Designing an antibody Fv against a putative pentatricopeptide

The target is a putative pentatricopeptide protein from the IRL clade, or possibly one domain of it. The site is a mostly helical surface that mixes hydrophobic and charged side chains.

Target sequence: MVMSYKVQFLSSNWIIIAKGFKLDHVSYRTLINELCKTGETRAALQVLRKIERILVKPNVLMYTTIIDSLCKDKLVIDAYDLYSEMIKKISPDVVTYNTLVHGFCIAGQLKEAIGFIDHTLLKT

Starting Fv: VH: EVQLVQSGPEVKKPGASIKVSCRASGYPFFLQPITWVRQAPGQGLEWMGWIYFYSGSTNSAQKFQGRVTMTTDTSTSTAYMEVRSLRSDDTAVYYCARLHRSRYSLDGFDYWGQGTLVTVSS VL: DIVMTQSPLSLPVTLGQPASISCRSSRGLVDSYGFTWLNWFQQRPGQSPRRLIHNVDNRVSGVPDRFSGSGSRTDFTLKISRVEAEDVGVYYCMQSLDDRLTFGQGTKVEIK

Folding the sequences together gives this model.
């Protein structure tokens, strides 16, 4: 006998299939986004770590949302560390780079932002 | 993959200067500084200072202010630490390191150079 | 500067037995984000130091689970549940709350 479950949450619908509950990428992204919007950046990072543990590949948007939240929390070193981890697994997009550069700048790290551009975007 | 490779051992006389190099590869050097730590024979670790590679921003232990200069060369990916007016009690192994400073990193990795023995004797 | 004080400075241990090292800081090591900037380093004979633990109790990746940290505010402890021959070396606590980093004096762990 196979049972299907519907689970409702604030901003998305998800379906849990019997025999191995599996949340899709949209559900995880929505949770990460809501946690970041409420200032729960540490919790959002814990969700990302859980996704990695269950062998679901996080996407660029999940990483960039948390990176942006860390920058807004003035935790630019943590944002860069997460970016460094990200690039071992997936390619960043222009939004990721803009988020970091903006974060460095608003943290008063202008020379480091220039160094990041030089090292990352102009390295050859 | 990340490596910090230091210059070789040196013997100096009191009153001389020493400039130790630390060449980095596989690590982008912004936001986390290069840190210099020394260890006299049979003694503990002593923090000397740090330098942010691109900005040149530095801080050093008060004991070394006025005698120590830290610089970087971005074109060669190399950090330098110079100690002037050497004394016999400056005999030590000098390390460069990239010490992890993230709050939430699970990996927690540091990278250390191999150390440079500087002997100050007459 | 923040003073870090370790005890004991010399710790002979029997293989397979537990070991415990204490560290005190001259002021609290907690920042405004709730992170406690207390670290433990190991230096084996003839090697560069390596970090074992950050944020009081978080093991660095690849560090054996026989190493554990505990403590709060100014009083911290590193424990080795079962000492192995490879654990011989000098152990340091270090604070990184302040821009001016400071180490404890070191605790030399030896097999007796």
């Amino acid at each position: 006998m196979v049972m299907s479950y519907k689970v409702q949450f604030l901003s998305s619908n998800w379906i849990i299939i019997a025999k191995g509950f599996k949340l899709d990428h949209v559900s995880y992204r929505t949770l990460i986004n809501e946690l970041c919007k409420t200032g729960e950046t540490r919790a959002a990072l814990q969700v990302l770590r859980k996704i990695e543990r269950i062998l679901v590949k996080p996407n660029v948007l999940m990483y960039t949302t948390i990176i942006d939240s860390l920058c807004k929390d003035k935790l630019v070193i943590d944002a860069y560390d997460l970016y460094s981890e990200m690039i071992k697994k997936i390619s960043p997009d222009v939004v990721t780079y803009n988020t970091l550069v903006h974060g460095f700048c608003i943290a008063g790290q202008l020379k480091e932002a220039i160094g990041f551009i030089d090292h990352t975007l102009l390295k050859t | 993959e990340v490596q910090l490779v230091q210059s070789g051992p040196e013997v100096k006389k009191p009153g001389a200067s020493i400039k130790v190099s630390c060449r980095a590869s596989g690590y982008p050097f912004f936001l986390q500084p290069i840190t210099w730590v020394r260890q006299a024979p049979g003694q503990g670790l002593e923090w000397m200072g740090w330098i942010y590679f691109y900005s040149g921003s530095t801080n050093s232990a008060q004991k070394f202010q006025g005698r120590v200069t830290m610089t970087t060369d971005t074109s060669t990916s190399t950090a330098y630490m110079e100690v002037r007016s050497l004394r016999s009690d400056d005999t030590a192994v000098y390390y460069c390191a990239r010490l992890h400073r993230s709050r939430y990193s699970l990996d927690g990795f540091d990278y250390w150079g191999q150390g440079t023995l500087v002997t100050v004797s007459s | 500067d923040i003073v870090m004080t370790q005890s004991p400075l010399s710790l002979p241990v029997t293989l397979g037995q537990p070991a415990s090292i204490s560290c005190r800081s001259s002021r609290g090591l907690v920042d405004s984000y709730g992170f406690t900037w207390l670290n433990w380093f190991q230096q084996r004979p003839g090697q560069s130091p390596r970090r074992l633990i950050h944020n009081v109790d978080n093991r660095v990746s690849g560090v054996p689970d026989r190493f554990s940290g505990s403590g709060s505010r100014t009083d911290f402890t590193l424990k080795i549940s079962r000492v192995e021959a490879e654990d011989v070396g000098v152990y340091y606590c270090m604070q990184s709350l302040d821009d001016r980093l400071t180490f404890g004096q070191g605790t030399k762990v030896e097999i007796k």

All structures and binding outcomes here are computed, not measured. Numbering is sequential along each chain. Binder residues are marked VH or VL, and unmarked residues belong to the target. Each design is compared with the reference, the best so far, initially the starting Fv.

1. What does VH Leu106 to Pro do, where the CDR-H3 leucine rests against the target's Arg49? The design ranks about level, and the reference stays. Proline keeps that contact, though VH Tyr104 loses some packing.

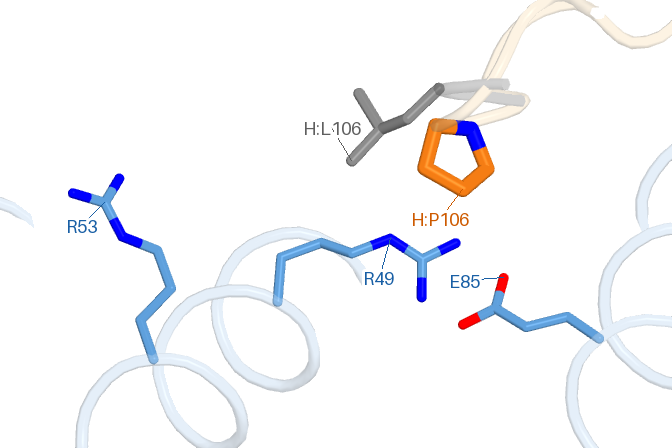
VH Leu106 to Pro near target Arg49, Arg53 and Glu85, with the old side chain gray, the new one orange and target residues blue. Dashes in these pictures mark polar contacts in a single prediction; the description keeps to bonds found in a majority of the models.

2. How do VH Tyr104 to Arg and VH Leu106 to Trp fare together? The tyrosine touches Arg42, Leu45, Leu70 and Asp78, and the leucine touches Arg49. The pair is predicted to bind worse. No reliable pose emerges to show which swap is responsible.

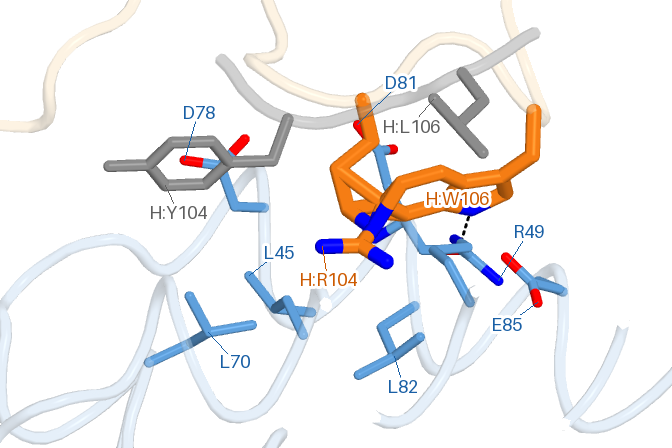
VH Tyr104 to Arg and VH Leu106 to Trp, with target Leu45, Arg49, Leu70 and Asp78.

3. What follows from VH Ser105 to Phe, given the serine's hydrogen bond to Asp81? This design ranks higher and becomes the reference. The ring only grazes Asp78 and Asp81, but VH Ser102 now meets Ile77, and VH Leu106 meets Leu45 and Leu82. Better seating of the loop may outweigh the lost hydrogen bond and the contacts that VL Tyr33 also gives up.

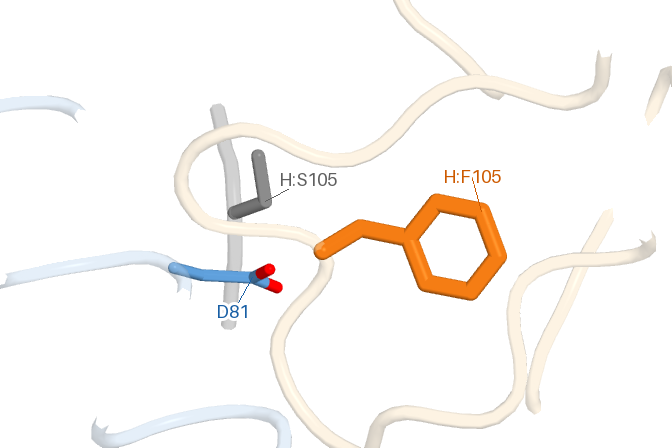
VH Ser105 to Phe beside target Asp81.

4. What about VH Phe30 to Tyr with VH Ser102 to Pro? The phenylalanine lies against Tyr80, Phe104, Gly115 and Phe116, while the serine touches Ile77 and Asp78 and hydrogen-bonds to Asp81. The design comes out far behind in the prediction and cannot be placed with confidence. A hydroxyl may suit the aromatic patch poorly, or proline may distort CDR-H3.

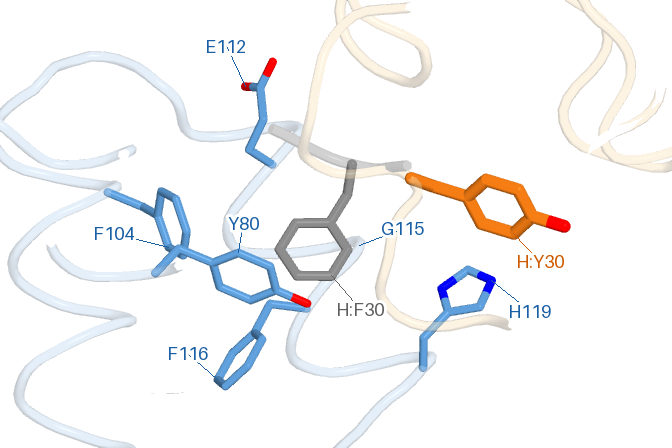
VH Phe30 to Tyr among target Tyr80, Phe104, Gly115 and Phe116.

5. Where does VH Tyr54 to Ile with VH Phe109 to Gln lead? The CDR-H2 tyrosine sits against Gly115, and the phenylalanine has no stable target contact. Predicted binding is weaker. Isoleucine meets Lys111 and Glu112 instead, while glutamine stays off the target. Losing a flat ring over glycine may matter, but neither swap is tested alone.

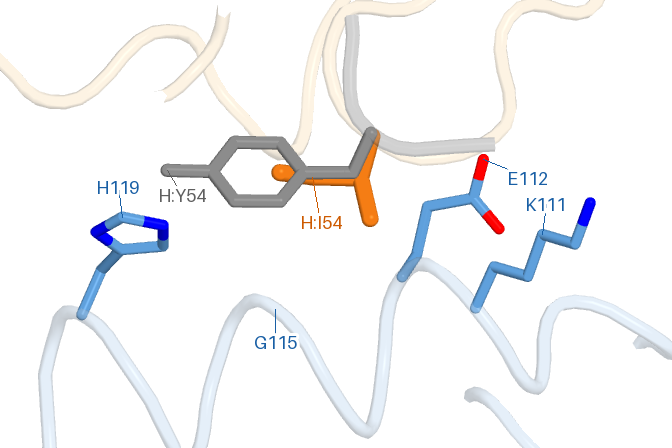
VH Tyr54 to Ile near target Lys111, Glu112 and Gly115.

6. What happens with VH Tyr52 to Arg and VH His100 to Glu? The tyrosine skims Gln109 and Glu112, and the histidine hydrogen-bonds to Asp81. This pair ranks lower. Arginine remains peripheral, whereas glutamate puts a negative charge beside Asp81, making repulsion the likely cause.

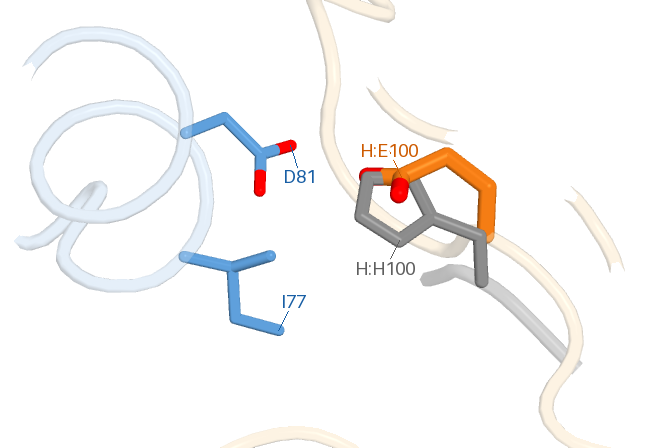
VH His100 to Glu beside target Ile77 and Asp81.

7. How does VH Tyr104 to Lys fare alone, where the ring lies among Arg42, Leu45, Leu70 and Asp78? It is predicted to bind far more weakly, with no dependable pose. Lysine probably cannot match the ring's packing against the leucines, and its charge may be unwelcome near Arg42.

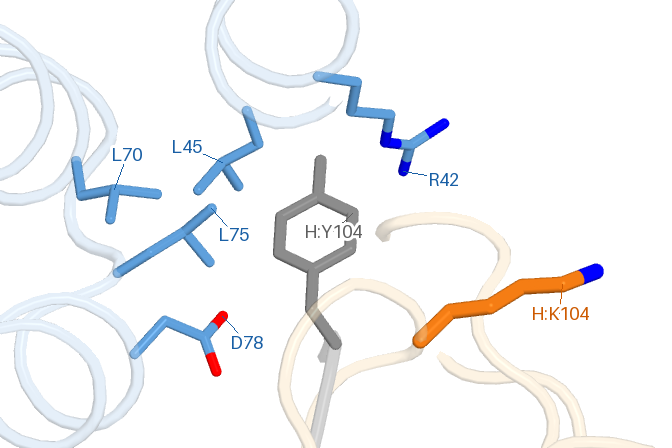
VH Tyr104 to Lys among target Arg42, Leu45, Leu70 and Asp78.

8. What comes of VH Phe109 to Gln with VL Trp37 to Leu, when neither old residue steadily touches the target? The design comes out ahead in the prediction, and both swaps join the reference. Neither new residue engages the target, but VH Ser55 gains a backbone hydrogen bond to Glu112, VH His100 presses against Asp81, and VH Tyr104 reaches Leu75. The benefit seems indirect, perhaps through loop positioning.

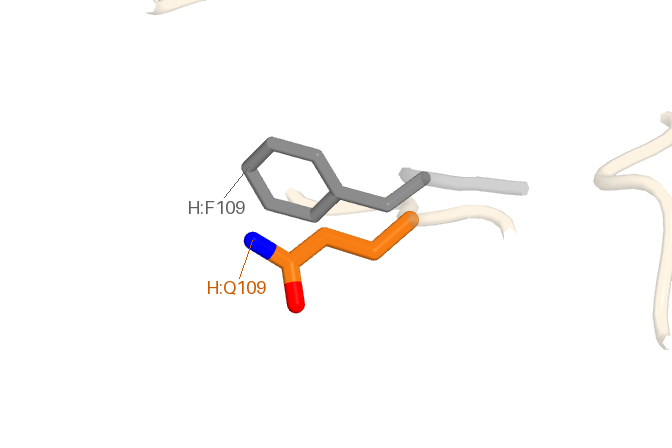
VH Phe109 to Gln, with no target residue near enough to draw.

9. And VH Phe30 to Leu with VH Leu106 to Met? The phenylalanine touches Tyr80, Gly115, Phe116 and His119, and the old leucine touches Leu45 and Leu82. The result ranks lower. Neither replacement holds a steady contact, and new packing by VH Phe105 apparently does not compensate.

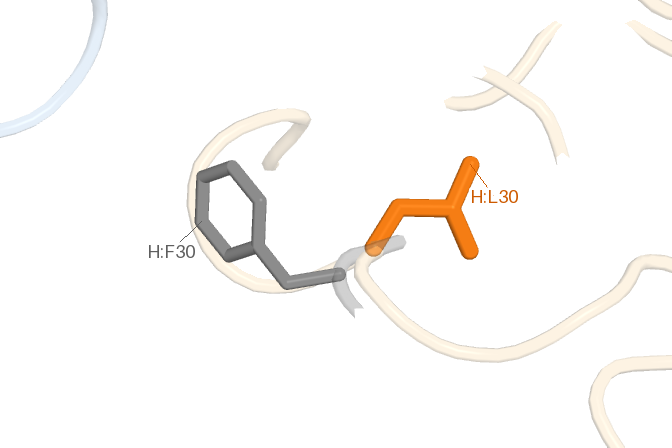
VH Phe30 to Leu, with the old binder laid onto the new pose and no target residue near enough to draw.

10. What is the effect of VH His100 to Ser with VL Tyr33 to His? The old histidine hydrogen-bonds to Asp81, while the tyrosine touches Leu75 and hydrogen-bonds to the Asp73 backbone. The design is predicted to bind more tightly and becomes the reference. VL His33 keeps both interactions, VH Ser100 lets go of the target, and VH Phe29 settles against Tyr80, Phe104 and Glu112. That added packing may explain the gain, which cannot be assigned to either swap.

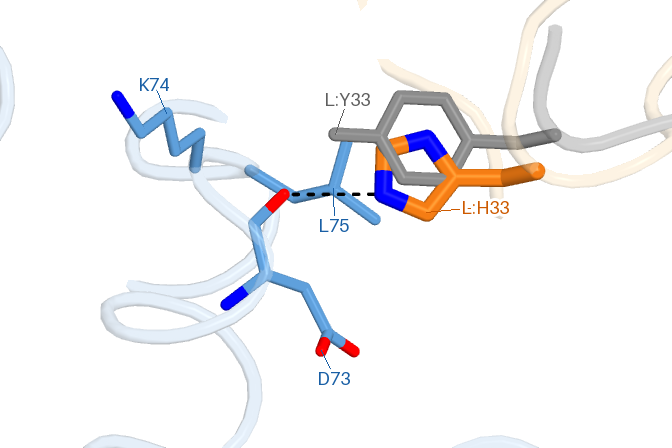
VL Tyr33 to His beside target Asp73, Lys74 and Leu75.

11. How about VH Tyr52 to Leu with VH Arg101 to Lys? The tyrosine brushes Gln109 and Glu112, and the arginine brushes Ile77. Predicted binding is about unchanged, so neither is kept. The replacements make the same faint contacts, suggesting tolerant positions.

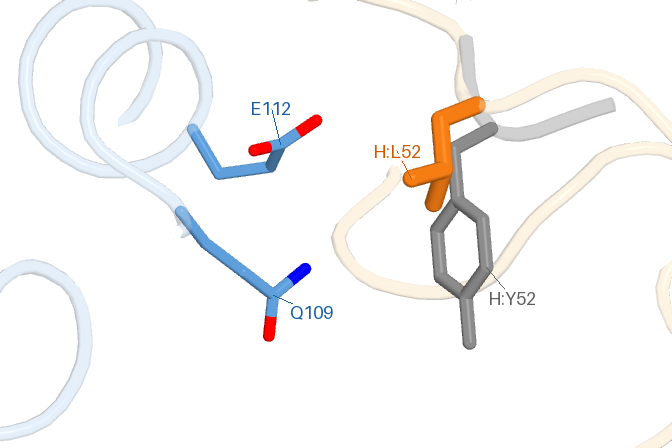
VH Tyr52 to Leu near target Gln109 and Glu112.

12. What do VH Gln32 to Ala and VL His33 to Asn bring? The glutamine leans on Ile77, and the histidine contacts Asp73 and Leu75. The design comes out behind in the prediction. Asparagine keeps the hydrogen bond, but both smaller side chains lose their packing, a plausible cost. VH Phe30 also takes over from VH Phe29 against Tyr80.

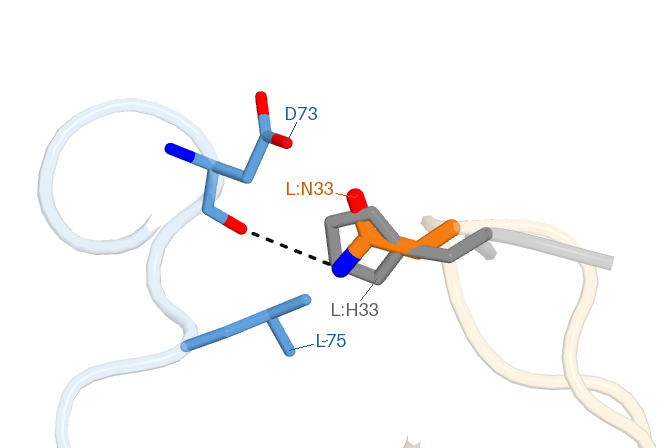
VL His33 to Asn beside target Asp73 and Leu75.

13. How does VH Leu31 to Tyr combine with VH Tyr104 to Lys? The leucine touches Ile77, Tyr80, Phe104 and Glu112, and the old tyrosine spans Arg42, Leu45, Leu70, Leu75 and Asp78. This design ranks far lower. VH Tyr31 keeps most of the packing and adds a hydrogen bond to Asp81, but lysine retains only the backbone hydrogen bond to Asp78. Given design 7, the lysine is the likelier cause.

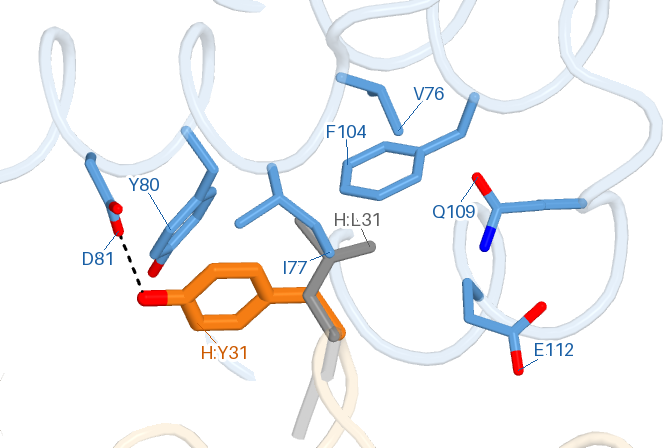
VH Leu31 to Tyr among target Ile77, Tyr80, Asp81 and Phe104.

14. What of VH Tyr52 to His with VH Phe105 to Tyr? The old tyrosine just reaches Gln109 and Glu112, and the phenylalanine just reaches Asp78. The prediction is roughly a tie, leaving the reference in place. Both new rings merely graze the target, which probably explains the indifference.

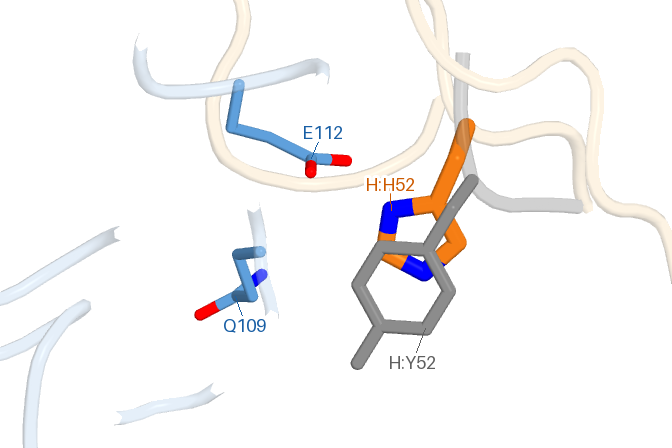
VH Tyr52 to His near target Gln109 and Glu112.

15. What results from VH Tyr54 to Thr with VH Tyr104 to Arg? The first ring rests on Lys111, and the second on the leucine-rich patch beside Arg42. The design is predicted to bind far worse and yields no trustworthy pose. This fits the other losses of VH Tyr104, though threonine may contribute.

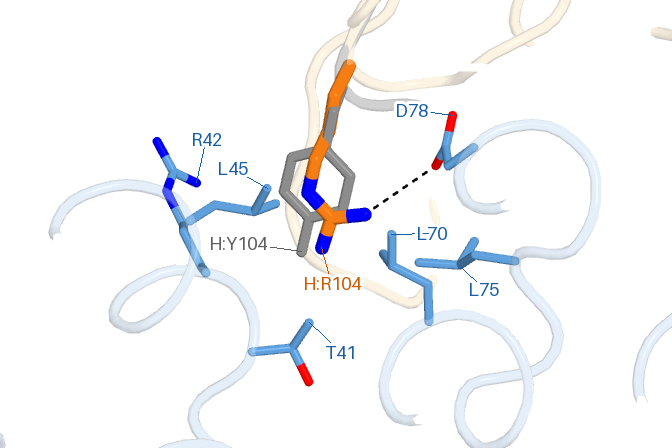
VH Tyr104 to Arg among target Arg42, Leu45, Leu70, Leu75 and Asp78.

The best overall is design 10, which is predicted to bind far better than the start. It carries VH His100 to Ser, VH Ser105 to Phe, VH Phe109 to Gln, VL Tyr33 to His and VL Trp37 to Leu.

Final Fv: VH: EVQLVQSGPEVKKPGASIKVSCRASGYPFFLQPITWVRQAPGQGLEWMGWIYFYSGSTNSAQKFQGRVTMTTDTSTSTAYMEVRSLRSDDTAVYYCARLSRSRYFLDGQDYWGQGTLVTVSS VL: DIVMTQSPLSLPVTLGQPASISCRSSRGLVDSHGFTLLNWFQQRPGQSPRRLIHNVDNRVSGVPDRFSGSGSRTDFTLKISRVEAEDVGVYYCMQSLDDRLTFGQGTKVEIK

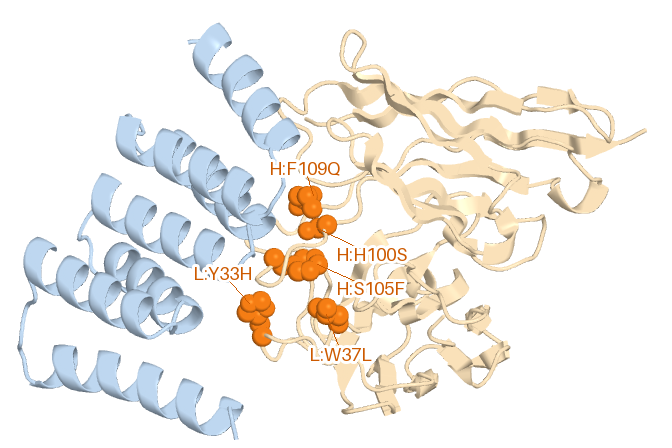
The final complex, with the target pale blue, the binder pale orange and side chains that differ from the start as orange spheres.

What does this target want from a binder? The predictions favor covering two hydrophobic patches. In CDR-H3, the aromatic VH Tyr104 lies against Leu45, Leu70 and Leu75, with VH Leu106 alongside and backbone hydrogen bonds holding the loop to Asp78. In CDR-H1, VH Leu31 and a phenylalanine, VH Phe29 in the final model, cover Tyr80 and Phe104. They also favor an aromatic residue at VH position 105 and, less certainly, a hydrogen-bonding ring at VL position 33 and a side chain long enough to reach Ile77 at VH position 32.

The clearest thing to avoid is a positive charge in place of VH Tyr104. Paired swaps also argue against an acid at VH position 100, next to Asp81, and against shrinking side chains that already lie against the target.